Mutating a minibinder against a Frankia MOSC domain-containing protein

The target is a MOSC domain-containing protein from Frankia, possibly just one domain of it.

Target sequence: MDRGGRLVGIYTTPDRGAAMRARSRVRVIEGLGLAGDRYAAGTGTYSARGGSGRAVTLIAREAVRAVVEDARVEFAEHETRRNLVTEGIDLPDLIGRAFRVGDVVLYGARLCPPCGYLERLLDRPGVWRALVERGGLRADVVRGGTLELGAAVVALPTA

Starting binder sequence: QLPPTEIMYFEDIFEGYTEEQIDAFVDKFLKEFPKFKKVYVLLNDGTLFEFTLENGKLVKRRVR

All structures and outcomes here are computed predictions, and none has been checked by experiment.

1. How does a variant with glutamate 15 to serine and lysine 35 to glutamate bind compared with the starting binder, our first working design? Prediction: It binds more weakly. In the binder's loops, Glu15 forms a salt bridge with target Arg16, and Lys35 grazes target Glu133. The variant has no reliable pose. Losing the bridge or bringing an acid near Glu133 could each be responsible.

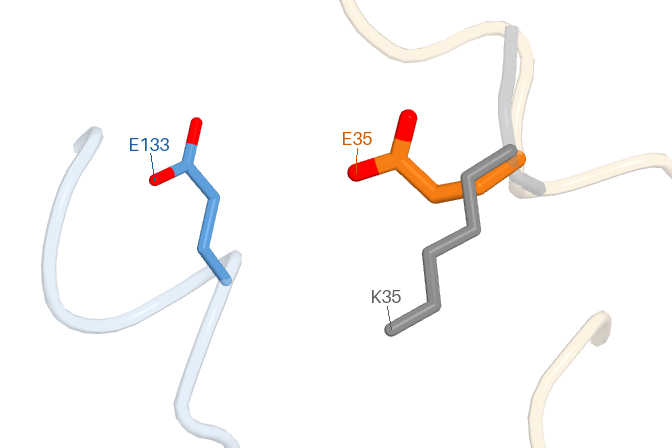
Lysine 35 to glutamate beside target Glu133, with the old side chain gray, the new one orange and target residues blue. Throughout, dashed lines are the polar contacts of just the one model drawn; only those that persist from model to model count as bonds in the text.

2. Do glutamate 11 to glutamine and phenylalanine 33 to aspartate disrupt association with the target? Prediction: Yes, severely. Glu11, on the binder's first strand, makes salt bridges with target Arg54, Arg110 and Arg138, while binder loop residue Phe33 rests on target Arg129 and Val132. The variant cannot be placed confidently. It gives up both a complementary charge and a hydrophobic ring, so their costs cannot be separated.

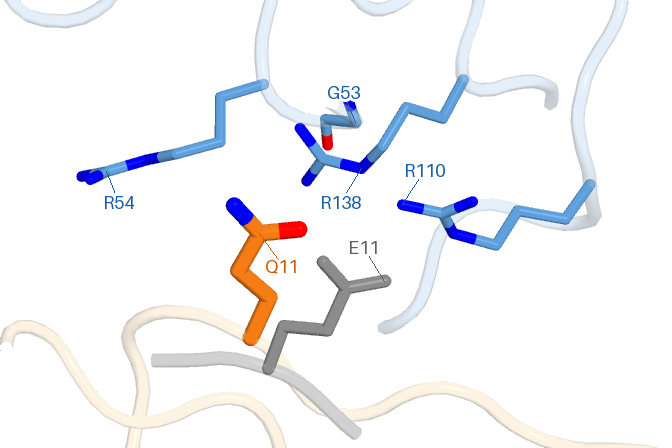
Glutamate 11 to glutamine, with target Arg54, Arg110 and Arg138.

3. Do phenylalanine 10 to tyrosine and asparagine 44 to tryptophan improve binding? Prediction: No, it stays about the same, and neither mutation is kept. Binder Phe10, on the first strand, lies against target Pro113 and Trp128; tyrosine retains only the proline contact. Binder loop position 44 trades a hydrogen bond to target Arg49 for a faint touch on Arg16. Neither lost contact appears essential.

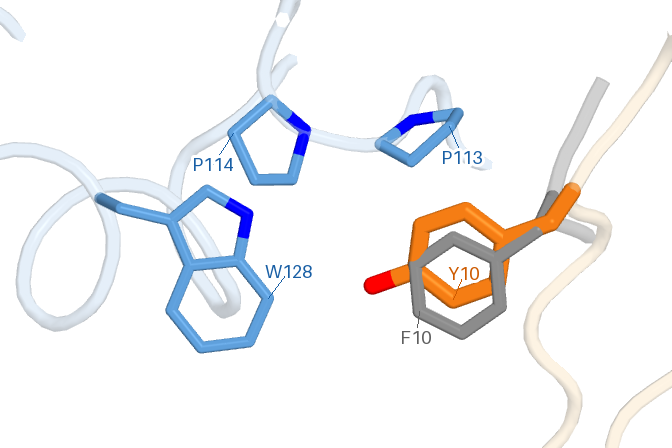
Phenylalanine 10 to tyrosine, with target Pro113, Pro114 and Trp128.

4. Would phenylalanine 10 to alanine and phenylalanine 33 to leucine make binding worse or better? Prediction: Much worse. The binder loses the rings that cover target Pro113 and Trp128 from position 10 and target Arg129 and Val132 from position 33, and no dependable pose emerges. Both replacements are nonpolar, which suggests that size and shape matter beyond hydrophobicity.

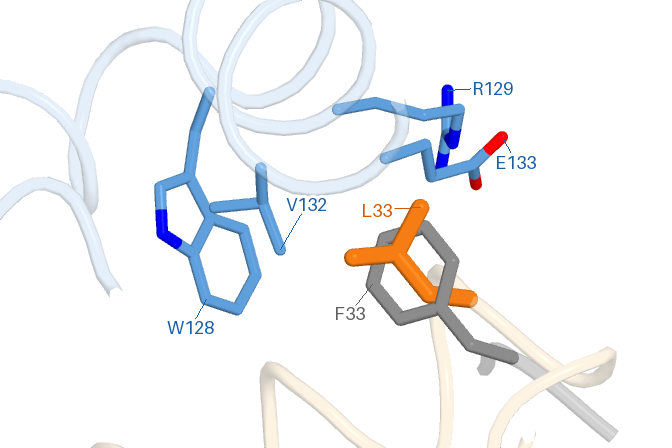
Phenylalanine 33 to leucine, with target Trp128, Arg129, Val132 and Glu133.

5. Which way do phenylalanine 10 to alanine and arginine 64 to tyrosine shift affinity? Prediction: Downward. Binder Ala10 holds no steady contact where the ring met target Pro113 and Trp128. On the binder's last strand, Tyr64 loses the arginine's marginal contact with target Arg49. The drop is milder than in step 4, hinting that the leucine at binder position 33 adds to the damage there.

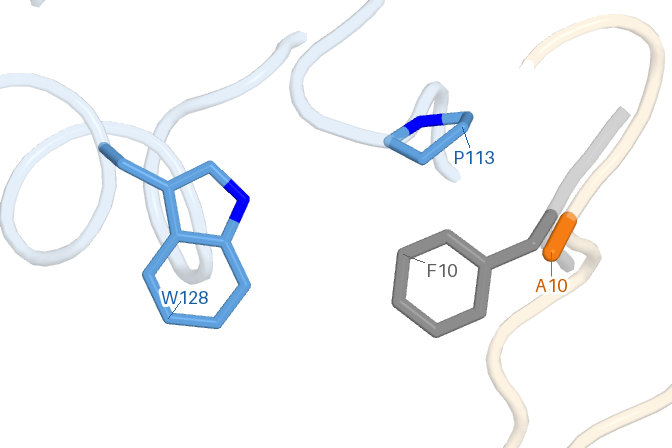
Phenylalanine 10 to alanine, with target Pro113 and Trp128.

6. How does a variant with tyrosine 9 to histidine and glutamate 11 to arginine compare with the working design? Prediction: It binds more weakly. Binder Tyr9, on the first strand, leans on target Arg110, one of the arginines paired with binder Glu11. The variant's placement is uncertain, but a positive side chain facing this arginine cluster would plausibly turn attraction into repulsion.

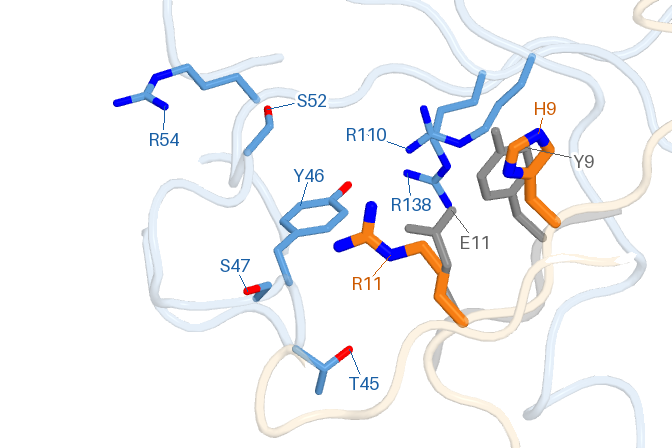
Glutamate 11 to arginine and tyrosine 9 to histidine, with target residues including Arg54, Arg110 and Arg138.

7. Do aspartate 12 to tyrosine and phenylalanine 33 to arginine disrupt association? Prediction: Yes, greatly. Binder loop residue Asp12 forms a salt bridge with target Arg54, which tyrosine cannot reproduce. Binder Arg33 would bring a positive charge to where the ring meets target Arg129 and Val132. No convincing pose is found, and either mismatch could contribute.

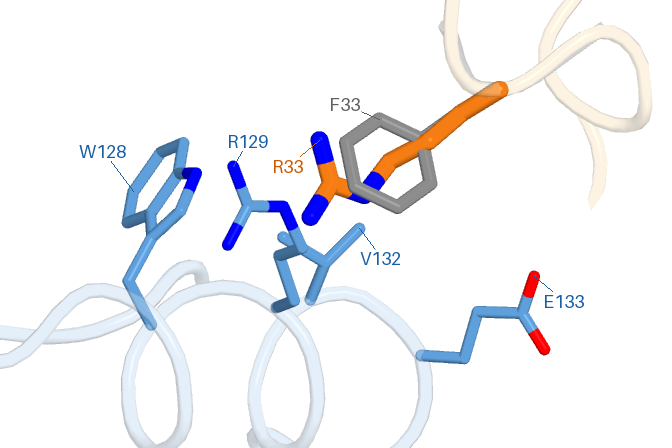
Phenylalanine 33 to arginine, overlaid on the working design's pose, with target Trp128, Arg129, Val132 and Glu133.

8. Do phenylalanine 10 to isoleucine and lysine 35 to alanine help the binder hold the target? Prediction: No, it binds worse. The variant lacks a trustworthy pose. Binder Lys35 only skims target Glu133, so the likelier cause is at binder position 10, where branched isoleucine may cover target Pro113 less well than a flat ring does.

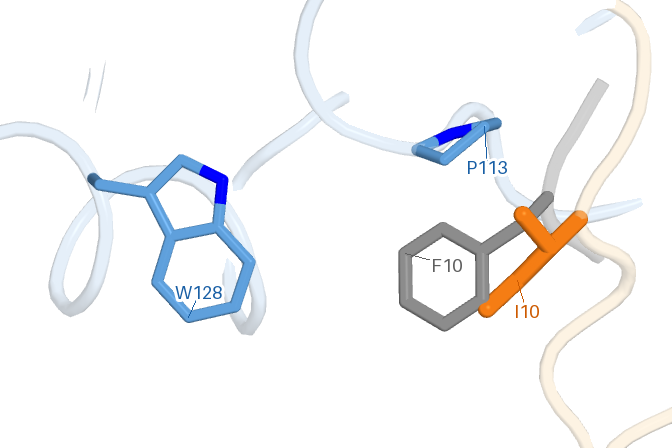
Phenylalanine 10 to isoleucine, with target Pro113 and Trp128.

9. Would leucine 42 to glutamate and arginine 64 to glutamine make binding worse or better? Prediction: Neither, so the working design stands. Leu42, on the binder's second strand, hardly reaches target Arg49 and Arg54, whereas glutamate forms salt bridges with both. Binder Gln64 loses a slight contact with Arg49. The new bridges bring no evident net gain, perhaps because pairing charges also means stripping water from them.

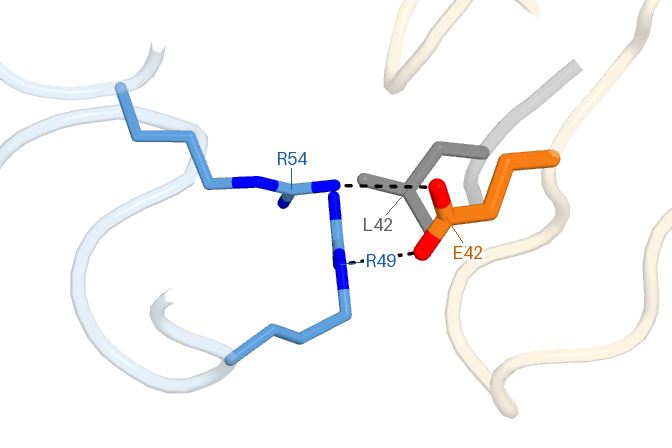
Leucine 42 to glutamate, with target Arg49 and Arg54.

10. In which direction do methionine 8 to isoleucine and arginine 64 to tyrosine move affinity? Prediction: Neither; it is likely unchanged, and both mutations are dropped. Ile8, on the binder's first strand, sits against target Pro113 as methionine does. Binder Tyr64 makes no lasting contact, and binder Ile13 gains packing on target Cys115. Tolerance of Tyr64 here points to Ala10 as the probable liability in step 5.

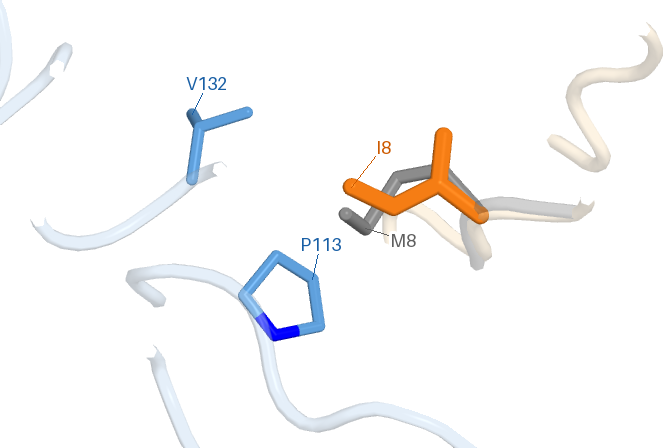
Methionine 8 to isoleucine, with target Pro113 and Val132.

11. How does a variant with methionine 8 to phenylalanine and phenylalanine 14 to glutamine bind? Prediction: More weakly than the working design. Binder Met8 contacts target Pro113, and binder loop residue Phe14 contacts target Leu118. The variant has no reliable pose. A rigid ring might crowd the proline, or polar glutamine might be a poor partner for the leucine.

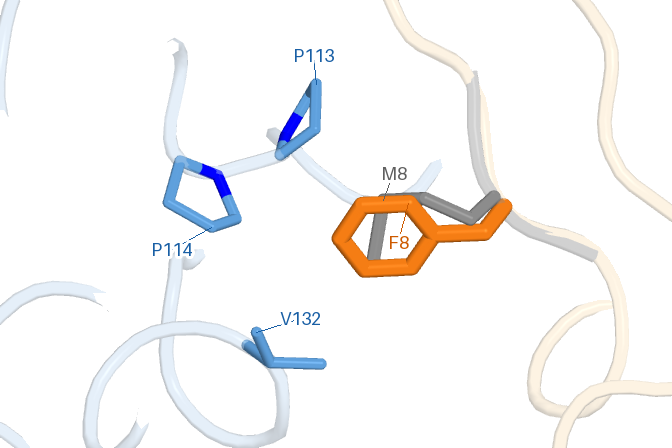
Methionine 8 to phenylalanine, with target Pro113, Pro114 and Val132.

12. Do methionine 8 to glutamate and glutamate 11 to tryptophan disrupt association? Prediction: Yes, severely. An acid replaces the nonpolar side chain on target Pro113, and a bulky neutral ring replaces the acid that pairs with target Arg54, Arg110 and Arg138. The variant cannot be positioned with confidence, but both mutations seem to oppose the local chemistry.

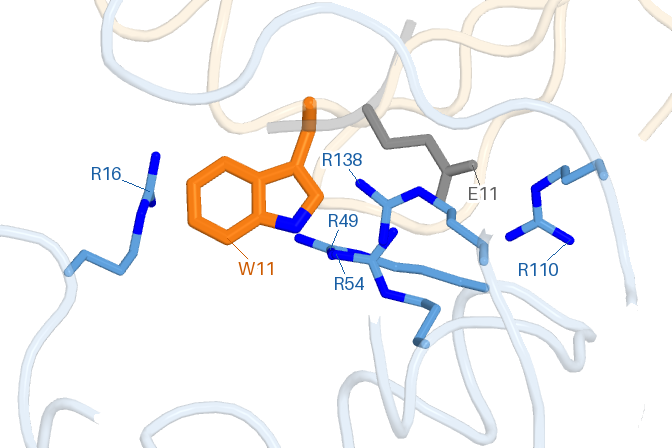
Glutamate 11 to tryptophan, overlaid on the working design's pose, with target residues including Arg54, Arg110 and Arg138.

13. Do aspartate 12 to asparagine and phenylalanine 25 to methionine improve binding? Prediction: No, it stays about level, and neither is adopted. Binder Asn12 makes a hydrogen bond to target Arg54 in place of the salt bridge. In the binder's helix, Met25 keeps the ring's contact with target Leu118 but loses Trp128. The charge at binder position 12 therefore looks dispensable.

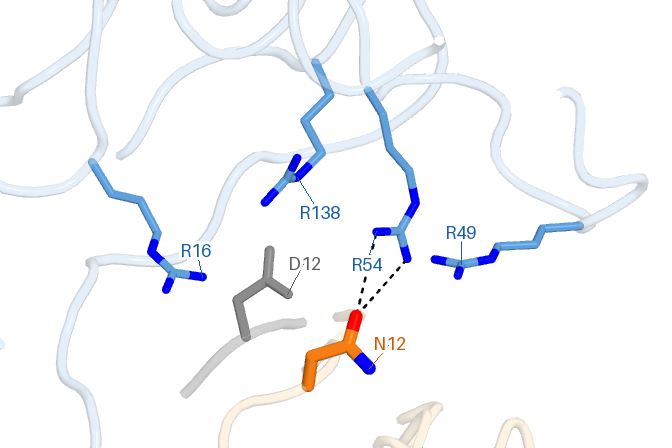
Aspartate 12 to asparagine, with target Arg16, Arg49, Arg54 and Arg138.

14. Would phenylalanine 10 to tyrosine and asparagine 44 to glutamine weaken or strengthen binding? Prediction: Neither, and the working design is unchanged. Binder Tyr10 again keeps target Pro113 while losing Trp128. Binder Gln44 gives up the hydrogen bond to target Arg49 and just brushes Arg16. Alongside the alanine and isoleucine variants, this suggests that binder position 10 needs an aromatic ring against the proline.

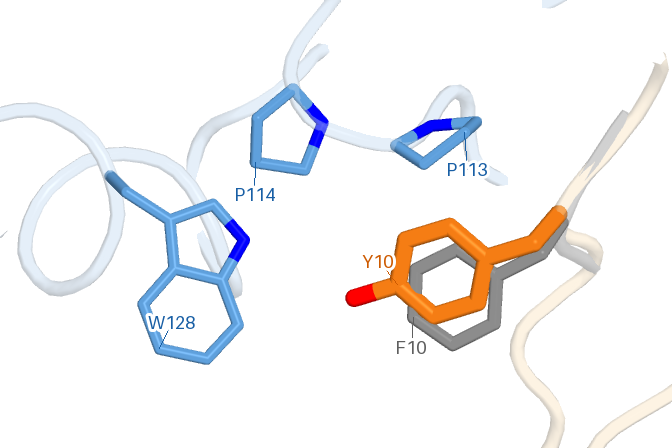
Phenylalanine 10 to tyrosine, with target Pro113, Pro114 and Trp128.

15. Which way do glutamate 11 to glutamine and lysine 35 to tyrosine shift affinity? Prediction: Sharply downward. No dependable pose emerges. Glutamine is close to glutamate in size but cannot form its salt bridges with the target's arginines, while binder Lys35 has only a glancing contact with target Glu133 to lose. Although never mutated alone, binder Glu11 is missing from variants that consistently fare badly, so its charge probably matters.

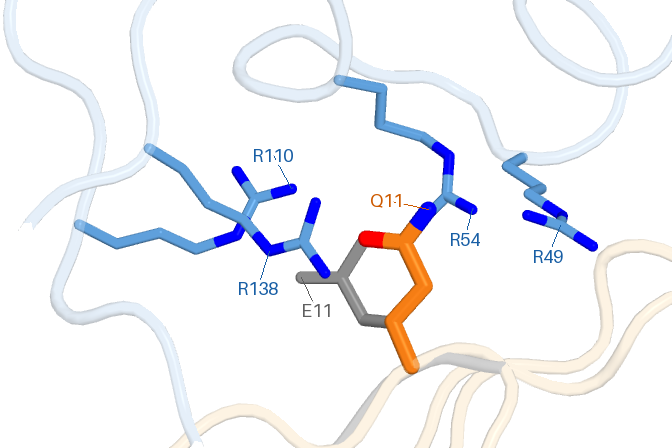
Glutamate 11 to glutamine, overlaid on the working design's pose, with target Arg49, Arg54, Arg110 and Arg138.

16. Do tyrosine 9 to lysine and isoleucine 13 to tyrosine disrupt association? Prediction: No, they promote it strongly, and this variant becomes the working design. Binder loop residue Ile13 rests on target Leu118. Tyrosine instead lies against target Pro113, Cys115 and Gly116, with hydrogen bonds to Trp128 and the Pro114 backbone. Binder Lys9 still packs against target Arg110, despite their like charges. Elsewhere, binder Met8 gains target Leu111, binder Phe25 loses target Leu118, and binder Lys28 nears the similarly charged target Arg129. Tyrosine's combination of ring and hydroxyl is the likelier source of the gain, though the mutations are not tested separately.

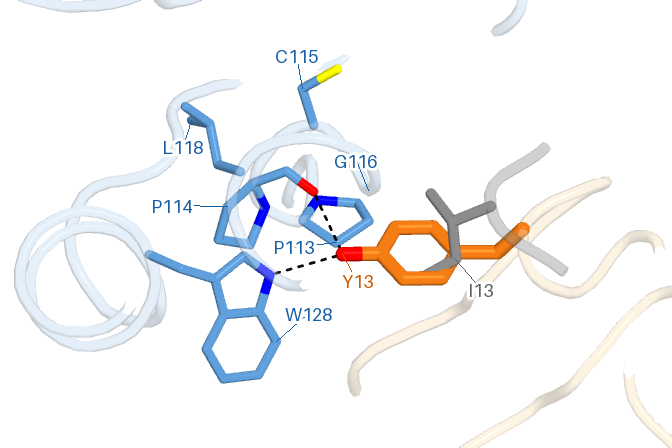
Isoleucine 13 to tyrosine, with target Pro113, Pro114, Cys115, Gly116, Leu118 and Trp128.

17. Do aspartate 12 to glycine and leucine 42 to glutamate improve on this working design? Prediction: Yes, binding goes up, and both mutations are carried forward. Binder Asp12 and Leu42 now only graze target Arg54; Gly12 makes no steady contact, while Glu42 forms a salt bridge with that arginine. Binder Lys9 also comes close to it. Binder Tyr13 gains a hydrogen bond to target Glu119 but loses Pro113, Cys115 and the Pro114 backbone. Since Glu42 brings no net gain in step 9, the benefit may depend on glycine's backbone freedom or on the altered interface.

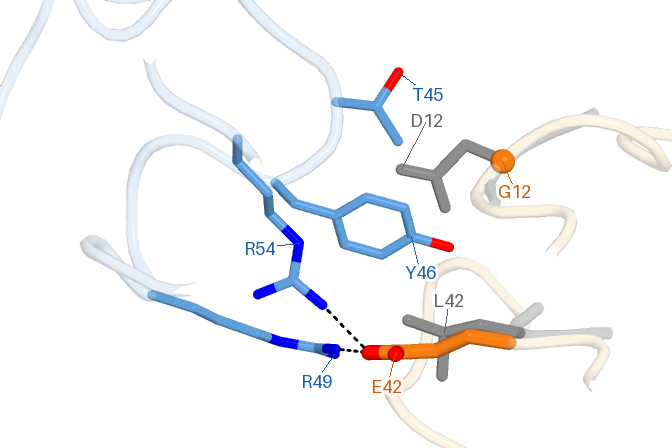
Leucine 42 to glutamate and aspartate 12 to glycine, with target Thr45, Tyr46, Arg49 and Arg54.

18. Would tyrosine 13 to phenylalanine and phenylalanine 25 to leucine make binding worse or better? Prediction: Far worse. Without the hydroxyl, binder Phe13 loses the hydrogen bonds to target Glu119 and Trp128 and sits against Gly116 and Tyr117. Binder Leu25 contacts target Leu118 in place of Trp128. Because methionine at binder position 25 loses Trp128 with little effect in step 13, the missing hydroxyl is the stronger suspect, although leucine may contribute.

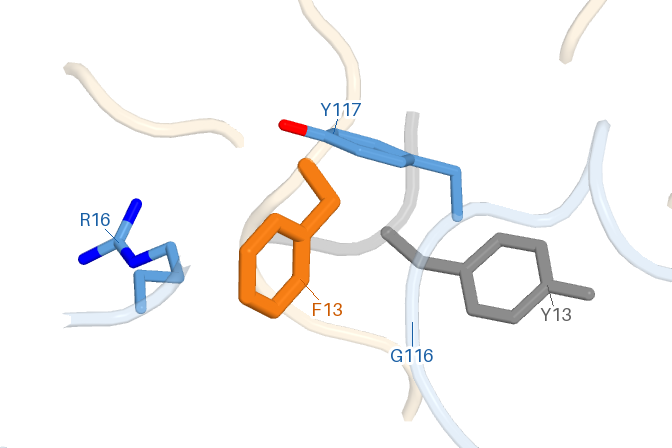
Tyrosine 13 to phenylalanine, with the old binder overlaid on the new pose beside target Arg16, Gly116 and Tyr117.

19. In which direction do phenylalanine 33 to leucine and glutamate 42 to leucine move affinity? Prediction: Steeply downward. Binder Leu33 keeps the ring's contacts with target Trp128, Arg129 and Val132 and adds Glu133, so contacts alone reveal no fault there. Binder Leu42 loses the salt bridge to target Arg54, as does binder Glu11. Binder Tyr13 gains hydrogen bonds to the target backbone at Pro114 and Cys115, and binder Lys9 escapes nearby like charges, apparently without compensating. The lost bridges may explain the drop, as may a poorer fit of Leu33, which step 4 also suggests.

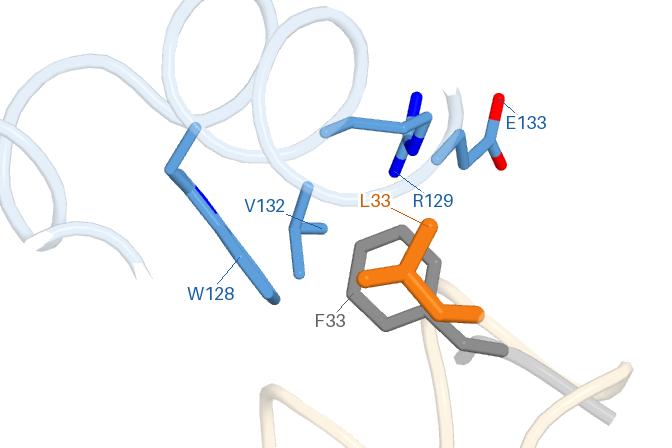
Phenylalanine 33 to leucine, with target Trp128, Arg129, Val132 and Glu133.

The best design overall comes from step 17 and carries tyrosine 9 to lysine, aspartate 12 to glycine, isoleucine 13 to tyrosine and leucine 42 to glutamate. It is predicted to bind far better than the starting binder, with a confidently modelled interface.

Final binder sequence: QLPPTEIMKFEGYFEGYTEEQIDAFVDKFLKEFPKFKKVYVELNDGTLFEFTLENGKLVKRRVR

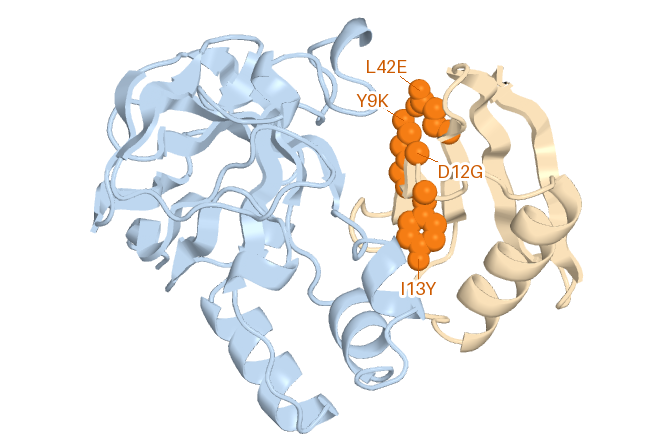
The final complex, with the target pale blue, the binder pale orange and side chains that differ from the start as orange spheres.

What does this target want from a binder? The predictions favor acids facing its arginines: binder Glu11 against target Arg54, Arg110 and Arg138, supported in the final design by binder Glu42 together with Gly12. They also favor tyrosine at binder position 13, which packs on target Gly116 and Trp128 and hydrogen-bonds to Glu119 and Trp128. Binder Lys9 accompanies that gain but has no demonstrated benefit of its own.

For nonpolar packing, the predictions favor phenylalanine or tyrosine at binder position 10 and methionine or isoleucine at position 8, both against target Pro113. They favor keeping binder Phe33 on the helical surface formed by target Trp128, Arg129 and Val132, where binder Phe25, Phe29 and Phe36 also make contact. Binder positions 44 and 64 appear tolerant.

Judging from these paired mutations, the changes to avoid in the binder are neutralizing or reversing Glu11, removing the ring at position 10 or 33, and stripping the hydroxyl from Tyr13. Replacing Phe14, Glu15 or Lys35 also accompanies weaker predicted binding, though their individual roles remain unresolved.